# Editing a minibinder against an ArsR family regulator

The target was an ArsR family transcriptional regulator from Micromonosporaceae, or possibly one domain of it.

Target sequence: MTIPVVASRADVQVAARLFHGLAEPTRLALLTVLLDGERTVTELVRAVGASQSGVSGHLACLRSCGLVTSSPGPGRSVRYRLASTSLHTLLRAAEELLADGGHPVTLCAEQGSQYL

Starting binder: NNLSAEERDRLLDRAAAAYAKLYEVSSDKEAKDLFADLVIAIEYGQPLEAAYEKADRKLSGVAREIYDEFMAQ

Modelled complex:
């Protein structure tokens, strides 16, 4: 009798947490802004049009999921970046999947339109 | 605050995890904003005593439980 090959339960739960972290619209918008490079918290607040507390809270959630990291910037600024360039590939695949289903979207803004 | 960069980074990781937990279990915007302000204070190296006093005074319910757990570490 051949035993079927399935992903382990632990691996499935890790992957599910990733998708859960991505499923919030403001968090997804923040990730799309970071695809074009590091941003300060002030730049992120401006880009998504939310309060600083709201943006900082979503960044904390993304940080806890391992999707972003931060470092001190010039002066007292804090700069955020994607933890991995693999997020670009993932979001591109999401665009393709949605387009295949008749729902084309753009998740990567064109150069020169970083502030939405 | 006199935390080293490493100590601050560890505290930030703990506070971010606590905030993420609060976000998942509560719809209380004021509690989430108050906790987010604590995260901001840690991240920017601001004095934490006022943020702790405000949280200790204002948080209740599940948000208070999460805060107390964070503080006990």
């Amino acid at each position: 009798m051949t035993i079927p090959v399935v992903a382990s339960r632990a691996d499935v739960q890790v992957a599910a947490r990733l998708f859960h972290g991505l499923a919030e619209p403001t968090r997804l918008a923040l990730l799309t802004v970071l695809l074009d490079g590091e941003r300060t918290v002030t730049e992120l607040v401006r880009a998504v049009g939310a309060s600083q507390s709201g943006v900082s809270g979503h960044l904390a959630c993304l940080r806890s999921c391992g999707l972003v990291t931060s470092s001190p910037g010039p002066g007292r600024s804090v700069r955020y970046r994607l933890a991995s360039t693999s997020l670009h590939t993932l979001l591109r695949a999401a665009e393709e999947l949605l387009a295949d289903g008749g729902h084309p979207v753009t998740l990567c803004a064109e150069q020169g339109s970083q502030y939405l | 605050n006199n935390l080293s960069a490493e100590e601050r980074d560890r505290l930030l990781d703990r506070a971010a995890a606590a905030y993420a937990k609060l976000y998942e279990v509560s719809s209380d915007k004021e509690a989430k904003d108050l906790f987010a302000d604590l995260v901001i204070a840690i991240e920017y190296g601001q004095p934490l005593e006022a943020a702790y006093e405000k949280a200790d005074r204002k948080l209740s319910g599940v948000a208070r439980e999460i805060y107390d757990e964070f503080m006990a570490q």

All structures and binding effects described here came from computer prediction, not laboratory measurement.

## Mutant 1

Changing the binder's Glu24 to Asp, Asp33 to His and Glu43 to Arg gave a predicted fit far looser than that of the incumbent, the best design so far. No reliable pose emerged. Glu24 had hydrogen-bonded to target His20, while Asp33 had only grazed target Ser53. Glu43, on helix 2, had packed against the target's strand residues Val78 and Tyr80 and hydrogen-bonded to the latter, a role that positively charged arginine may not fill.

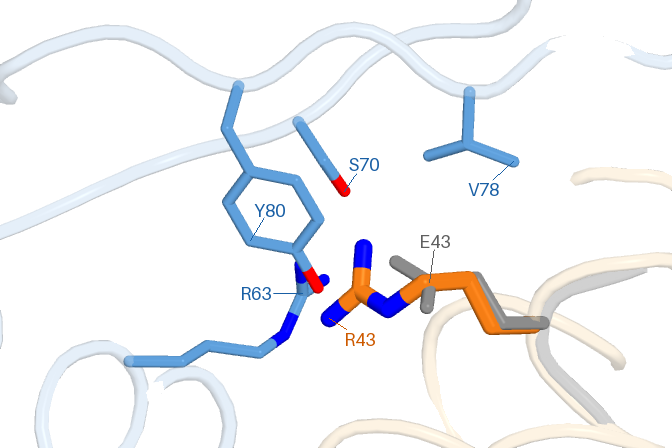
Glu43 to Arg, overlaid on the earlier pose near target Val78 and Tyr80, with the old side chain gray, the new one orange and target residues blue. Dashes in these pictures mark polar contacts in a single prediction; only those that persist from model to model count as bonds in the text.

## Mutant 2

With Asp9 to Trp, Ala16 to Ser and Tyr19 to Ser, all on helix 1, predicted binding weakened greatly. The complex could not be modelled with confidence. Asp9 had lacked a steady contact, but Ala16 had rested on target Ala60, and Tyr19 had covered target Gly57, Ala60 and Cys61. Small, polar serines probably covered this largely nonpolar patch poorly.

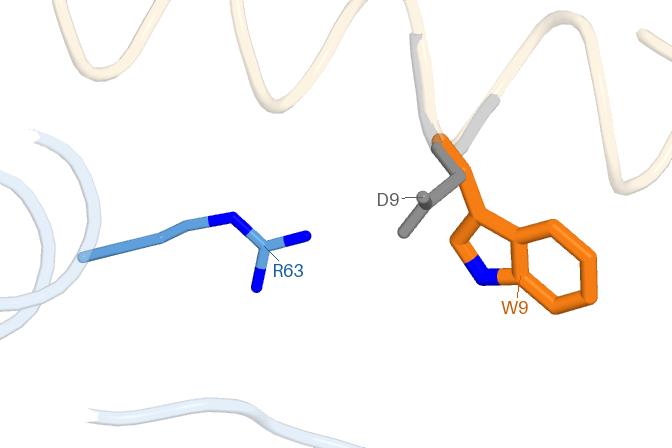
Asp9 to Trp, overlaid on the earlier pose beside target Arg63.

## Mutant 3

As for Ala17 to Glu and Ala20 to Glu, computed binding suffered severely. On helix 1, Ala17 had brushed target Ser64 and Ala20 had packed against target Cys61. The mutant found no dependable placement, perhaps because long, charged side chains were hard to fit where methyl groups had sufficed.

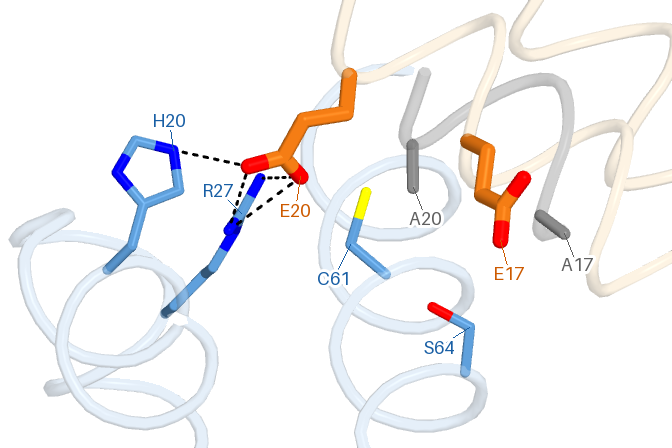
Ala20 to Glu and Ala17 to Glu, with target His20, Arg27, Cys61 and Ser64.

## Mutant 4

Ala16 to Thr and Tyr19 to Leu produced a binder expected to be far looser than the incumbent. Its pose was uncertain. Branched threonine may have crowded target Ala60, while leucine, though hydrophobic, lacked the flat ring that had spanned target Gly57, Ala60 and Cys61.

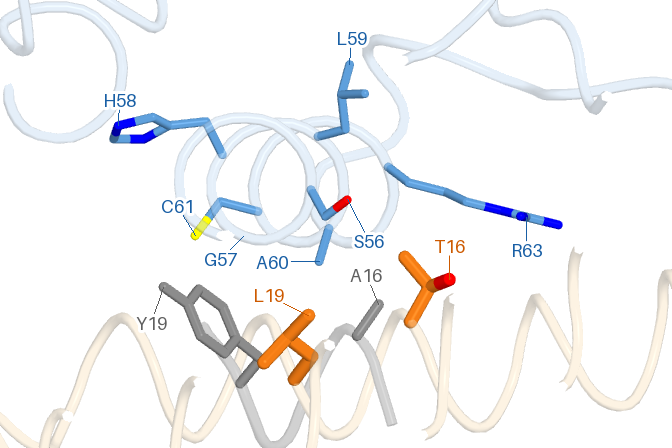
Tyr19 to Leu and Ala16 to Thr, with target Gly57, Ala60 and Cys61.

## Mutant 5

With Ala36 to Ile and Ile40 to Gly, modelled binding fell sharply. These helix 2 residues had packed on target Ser53 and Ser56, respectively, and no convincing pose remained. Isoleucine may have been too bulky at 36, while glycine removed the side chain at 40 and could have destabilized the helix.

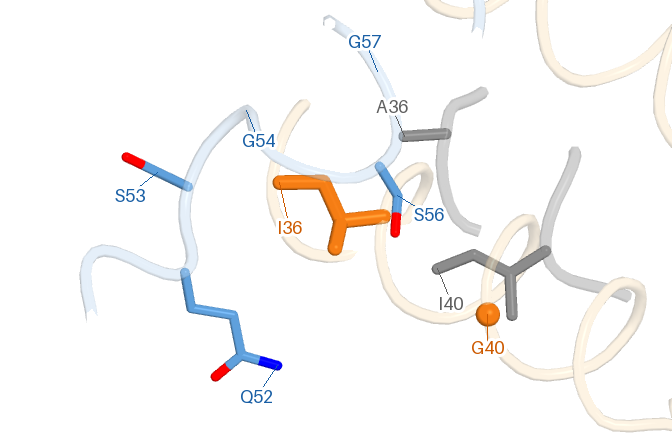
Ala36 to Ile and Ile40 to Gly, with target Gln52, Ser53 and Ser56.

## Mutant 6

In the case of Ala5 to Leu and Ile40 to Asn, predicted binding improved greatly. Leu5, on helix 1, reached target Pro72, where alanine had made no steady contact. Ile40 had only packed on target Ser56, whereas Asn40 hydrogen-bonded to it and packed on target Gln52, suggesting that an amide suited this polar site.

Elsewhere, binder Arg8 gained a hydrogen bond to the backbone of target Arg76, and binder Val39 and Glu43 gained packing on target Ala60 and Val41, respectively. Binder Tyr23 lost target His58, and binder Tyr44 lost target Val78. Both edits were carried forward, their separate contributions unknown.

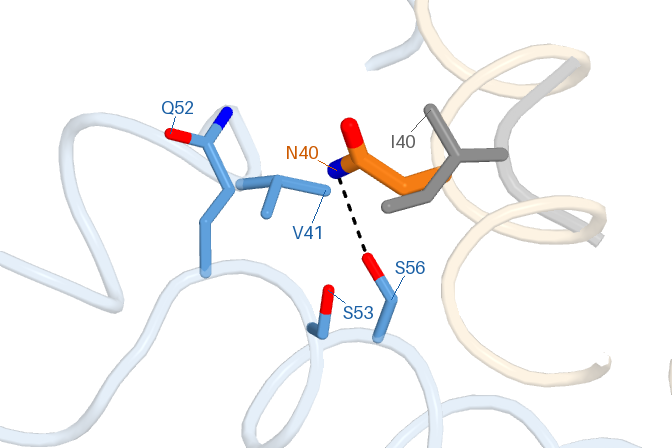
Ile40 to Asn, with target Gln52, Ser53 and Ser56.

## Mutant 7

Tyr23 to Arg, Ala36 to Ser and Tyr44 to Trp left the predicted interaction far looser than the new incumbent's. No trustworthy pose was found. Tyr23 and Ala36 had packed on target Cys61 and Ser53, respectively, and both replacements were more polar. Tyr44, on helix 2, had packed on target Val41 and Ser77 and hydrogen-bonded to target Thr42, an arrangement the larger tryptophan may have disrupted.

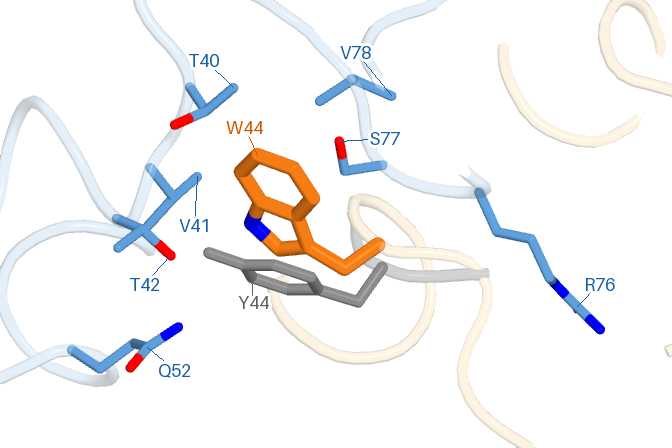
Tyr44 to Trp, overlaid on the earlier pose near target Val41, Thr42 and Ser77.

## Mutant 8

With Tyr23 to Ile and Val39 to Ile, computed binding improved. The edited residues did little to explain this: Ile23 only grazed target Cys61, and Ile39 only grazed target Ser56 and Ala60, where their predecessors had packed on Cys61 and Ala60.

A small shift in seating may have mattered more. Binder Arg8 now packed on target Val78, while binder Asp9 and Asn40 hydrogen-bonded to target Ser70 and Gln52, respectively. Packing was lost between binder Ala20, Asn40 and Tyr44 and their respective target partners Cys61, Gln52 and Ser77. Both edits were kept.

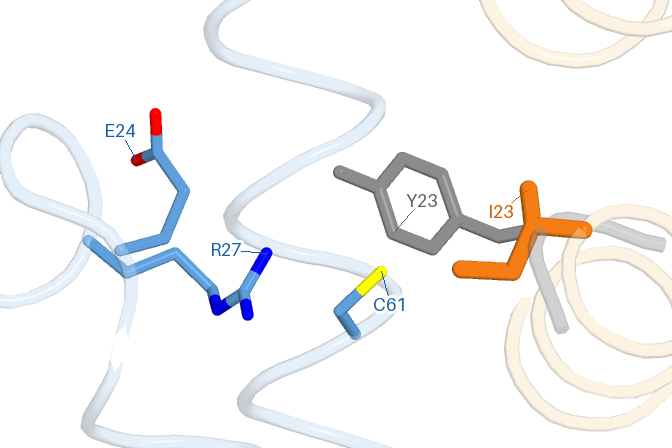
Tyr23 to Ile, with target Glu24, Arg27 and Cys61.

## Mutant 9

On the matter of Asn2 to Glu, Arg8 to Asn and Gly45 to Asn, predicted binding suffered. The loop positions changed little, with 2 still lacking a steady contact and 45 still brushing target Arg76. Arg8, however, had hydrogen-bonded to the backbone of target Arg76 and Ser77 and packed on target Val78, whereas the shorter Asn8 scarcely reached Val78. That loss probably outweighed binder Tyr44's renewed packing on target Ser77.

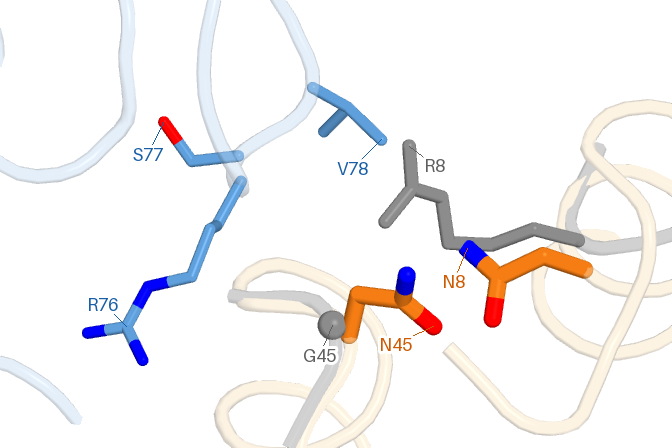
Arg8 to Asn and Gly45 to Asn, with target Arg76, Ser77 and Val78.

## Mutant 10

Ala16 to Tyr, Tyr19 to Arg and Tyr44 to Asn made the expected binding far looser than the incumbent's. The model could not settle on a pose. A ring at 16 may have overfilled the space against target Ala60 and Arg63, and arginine at 19 brought charge to the patch around target Ala60. Tyr44 had packed on target Val41 and Gln52 and hydrogen-bonded to target Thr42 and Gln52, contacts perhaps beyond asparagine's reach.

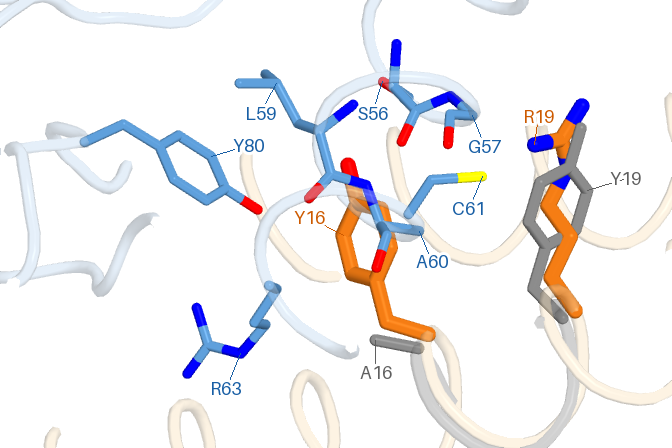
Ala16 to Tyr and Tyr19 to Arg, overlaid on the earlier pose near target Gly57, Ala60, Cys61 and Arg63.

## Mutant 11

With Asp9 to Trp and Ala16 to Met, modelled binding weakened drastically. No credible complex formed. Asp9 by now made a salt bridge with target Arg63 and a hydrogen bond to target Ser70, and tryptophan lacked the carboxylate for that role. Methionine, like the earlier replacements at 16, may have been too large beside target Ala60.

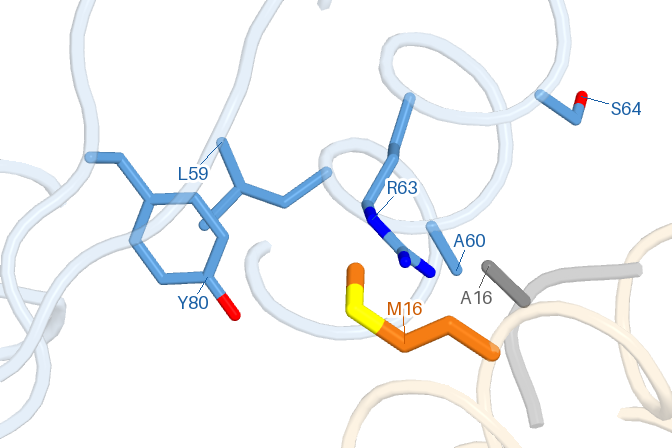
Ala16 to Met, with target Leu59, Ala60 and Arg63.

## Mutant 12

As for Tyr19 to Asp and Asn40 to Thr, predicted binding suffered heavily. The binder's placement became uncertain. Aspartate put a charge where a ring had covered target Gly57, Ala60 and Cys61. Threonine, although polar, was probably too short to reproduce Asn40's hydrogen bonds to target Gln52 and Ser56.

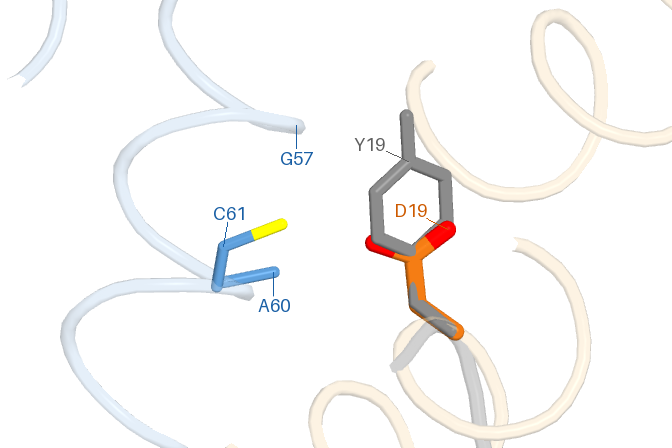
Tyr19 to Asp, overlaid on the earlier pose near target Gly57, Ala60 and Cys61.

## Mutant 13

Leu3 to Arg and Asp9 to His gave a computed interaction far looser than the incumbent's. No pose was well supported. Leu3, in a loop, had made no steady target contact, so the likelier cause was the loss of Asp9's negative charge beside target Arg63, together with its bond to target Ser70.

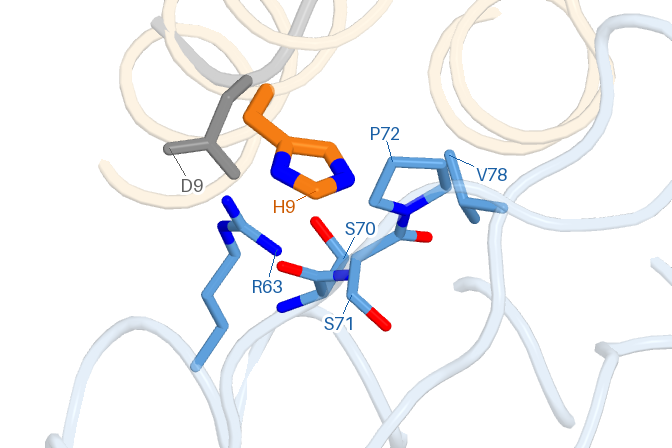
Asp9 to His, overlaid on the earlier pose near target Arg63 and Ser70.

## Mutant 14

With Asp33 to Thr, Tyr44 to Leu and Ala55 to Leu, predicted binding improved. Thr33, on helix 2, made a backbone hydrogen bond to target Ser53, where aspartate had lacked a steady contact. Leu44 gave up tyrosine's packing and hydrogen bonds, only skimming target Thr42, Gln52, Arg76 and Ser77. Position 55, on helix 3, still had no steady target contact.

Binder Arg8, Asp9 and Asn40 also lost their hydrogen bonds to target Ser77, Ser70 and Gln52, respectively, so the contacts did not readily explain the gain. All three edits were carried forward.

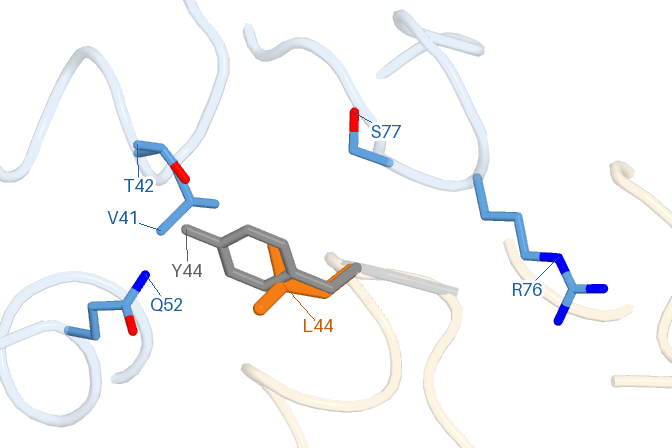
Tyr44 to Leu, with target Val41, Thr42, Gln52, Arg76 and Ser77.

## Mutant 15

In the case of Leu12 to Ala, Asn40 to Ile and Leu44 to Phe, modelled binding suffered greatly. No reliable arrangement remained. Alanine shortened the helix 1 side chain that had packed on target Arg63, and isoleucine could not keep Asn40's hydrogen bond to target Ser56. Phenylalanine's part was unclear, since both tyrosine and leucine had been accommodated at 44.

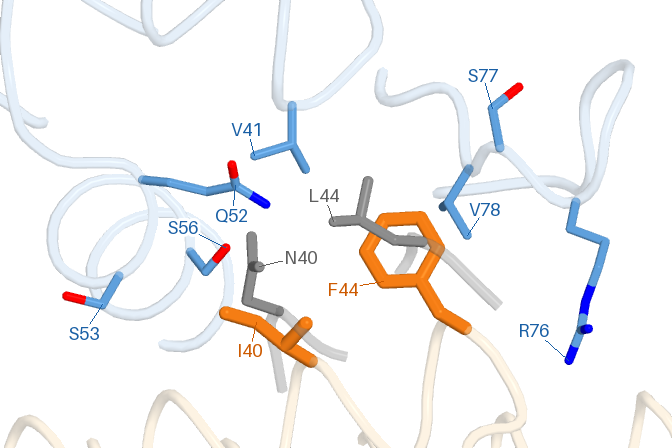
Leu44 to Phe and Asn40 to Ile, with target Gln52, Ser56, Arg76 and Ser77.

## Mutant 16

Asp13 to Glu and Glu43 to Ser yielded a binder predicted to be far looser than the incumbent. Its pose could not be established. Glutamate at 13 kept the charge but may have misaligned the salt bridge with target Arg63. Glu43 had packed on target Val41, Val78 and Tyr80, hydrogen-bonded to target Ser56 and Tyr80, and paired backbone to backbone with Val78. Serine was probably too short to sustain this network.

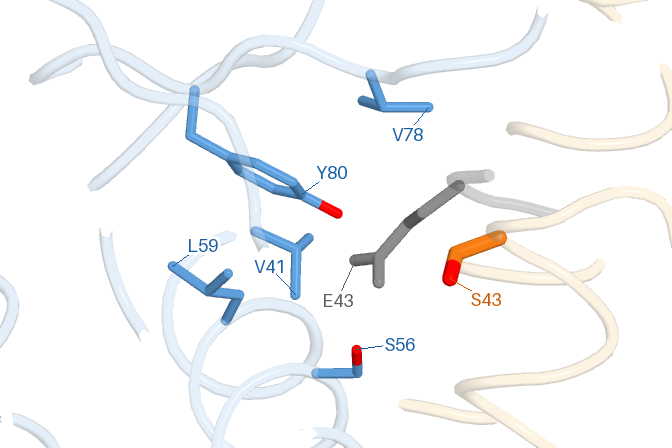
Glu43 to Ser, with target Val41, Ser56, Val78 and Tyr80.

## Mutant 17

With Leu12 to Met and Ala17 to Met, computed binding weakened. Met12 still packed on target Arg63, and Met17 packed on target Ser64, which alanine had only brushed. These contacts did not account for the decline, although ordering flexible methionines may have carried a cost.

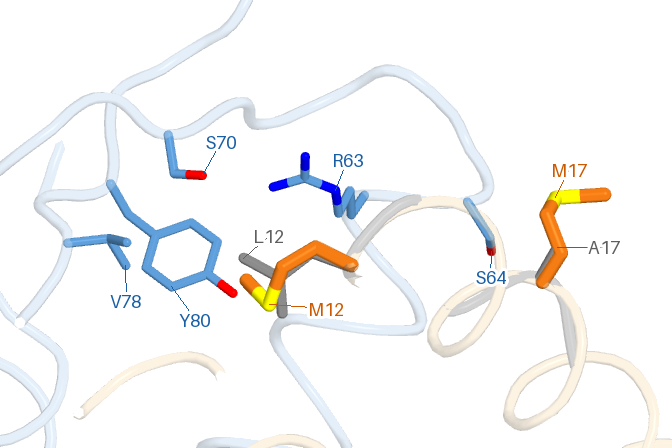
Leu12 to Met and Ala17 to Met, with target Arg63 and Ser64.

## What the predictions favored

Mutant 14 was the best design overall, with a confidently modelled interface and predicted binding far better than the starting binder's. It carried Ala5 to Leu, Tyr23 to Ile, Asp33 to Thr, Val39 to Ile, Ile40 to Asn, Tyr44 to Leu and Ala55 to Leu.

Final sequence: NNLSLEERDRLLDRAAAAYAKLIEVSSDKEAKTLFADLINAIELGQPLEAAYEKLDRKLSGVAREIYDEFMAQ

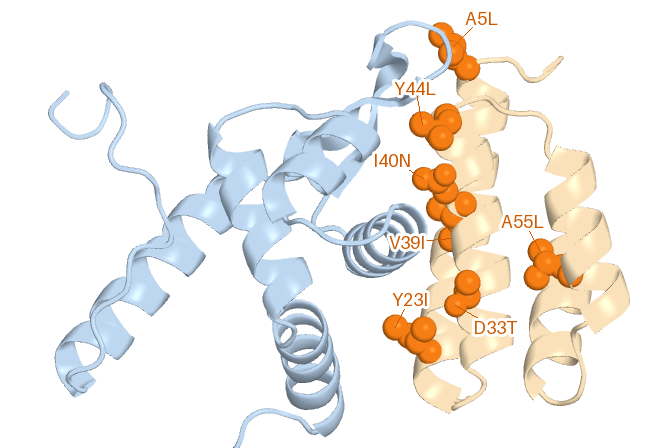
The final complex, with the target pale blue, the binder pale orange and side chains that differ from the start as orange spheres.

Because edits always came in groups, preferences at single positions remained inferences. On binder helix 1, the predictions favored a small Ala16 and an aromatic Tyr19 against the target's Gly57, Ala60 and Cys61 patch, with Ile23 beside Cys61. Target Arg63 was best served by acidic Asp9 and Asp13 and hydrophobic Leu12. Leu5 covered target Pro72, and the long Arg8 reached the backbone of target Arg76.

On helix 2, they favored Thr33, a compact Ala36 and a hydrogen-bonding Asp37 around target Ser53, the amide of Asn40 at target Ser56, and a long, acidic Glu43 against target Val41, Val78 and Tyr80. Tyrosine's hydrogen bonds at 44 appeared dispensable. The changes to avoid, by these predictions, were enlarging Ala16 or Ala36, replacing the Tyr19 ring, putting glutamates at 17 and 20, shortening Arg8, and removing the carboxylate of Asp9 or Glu43.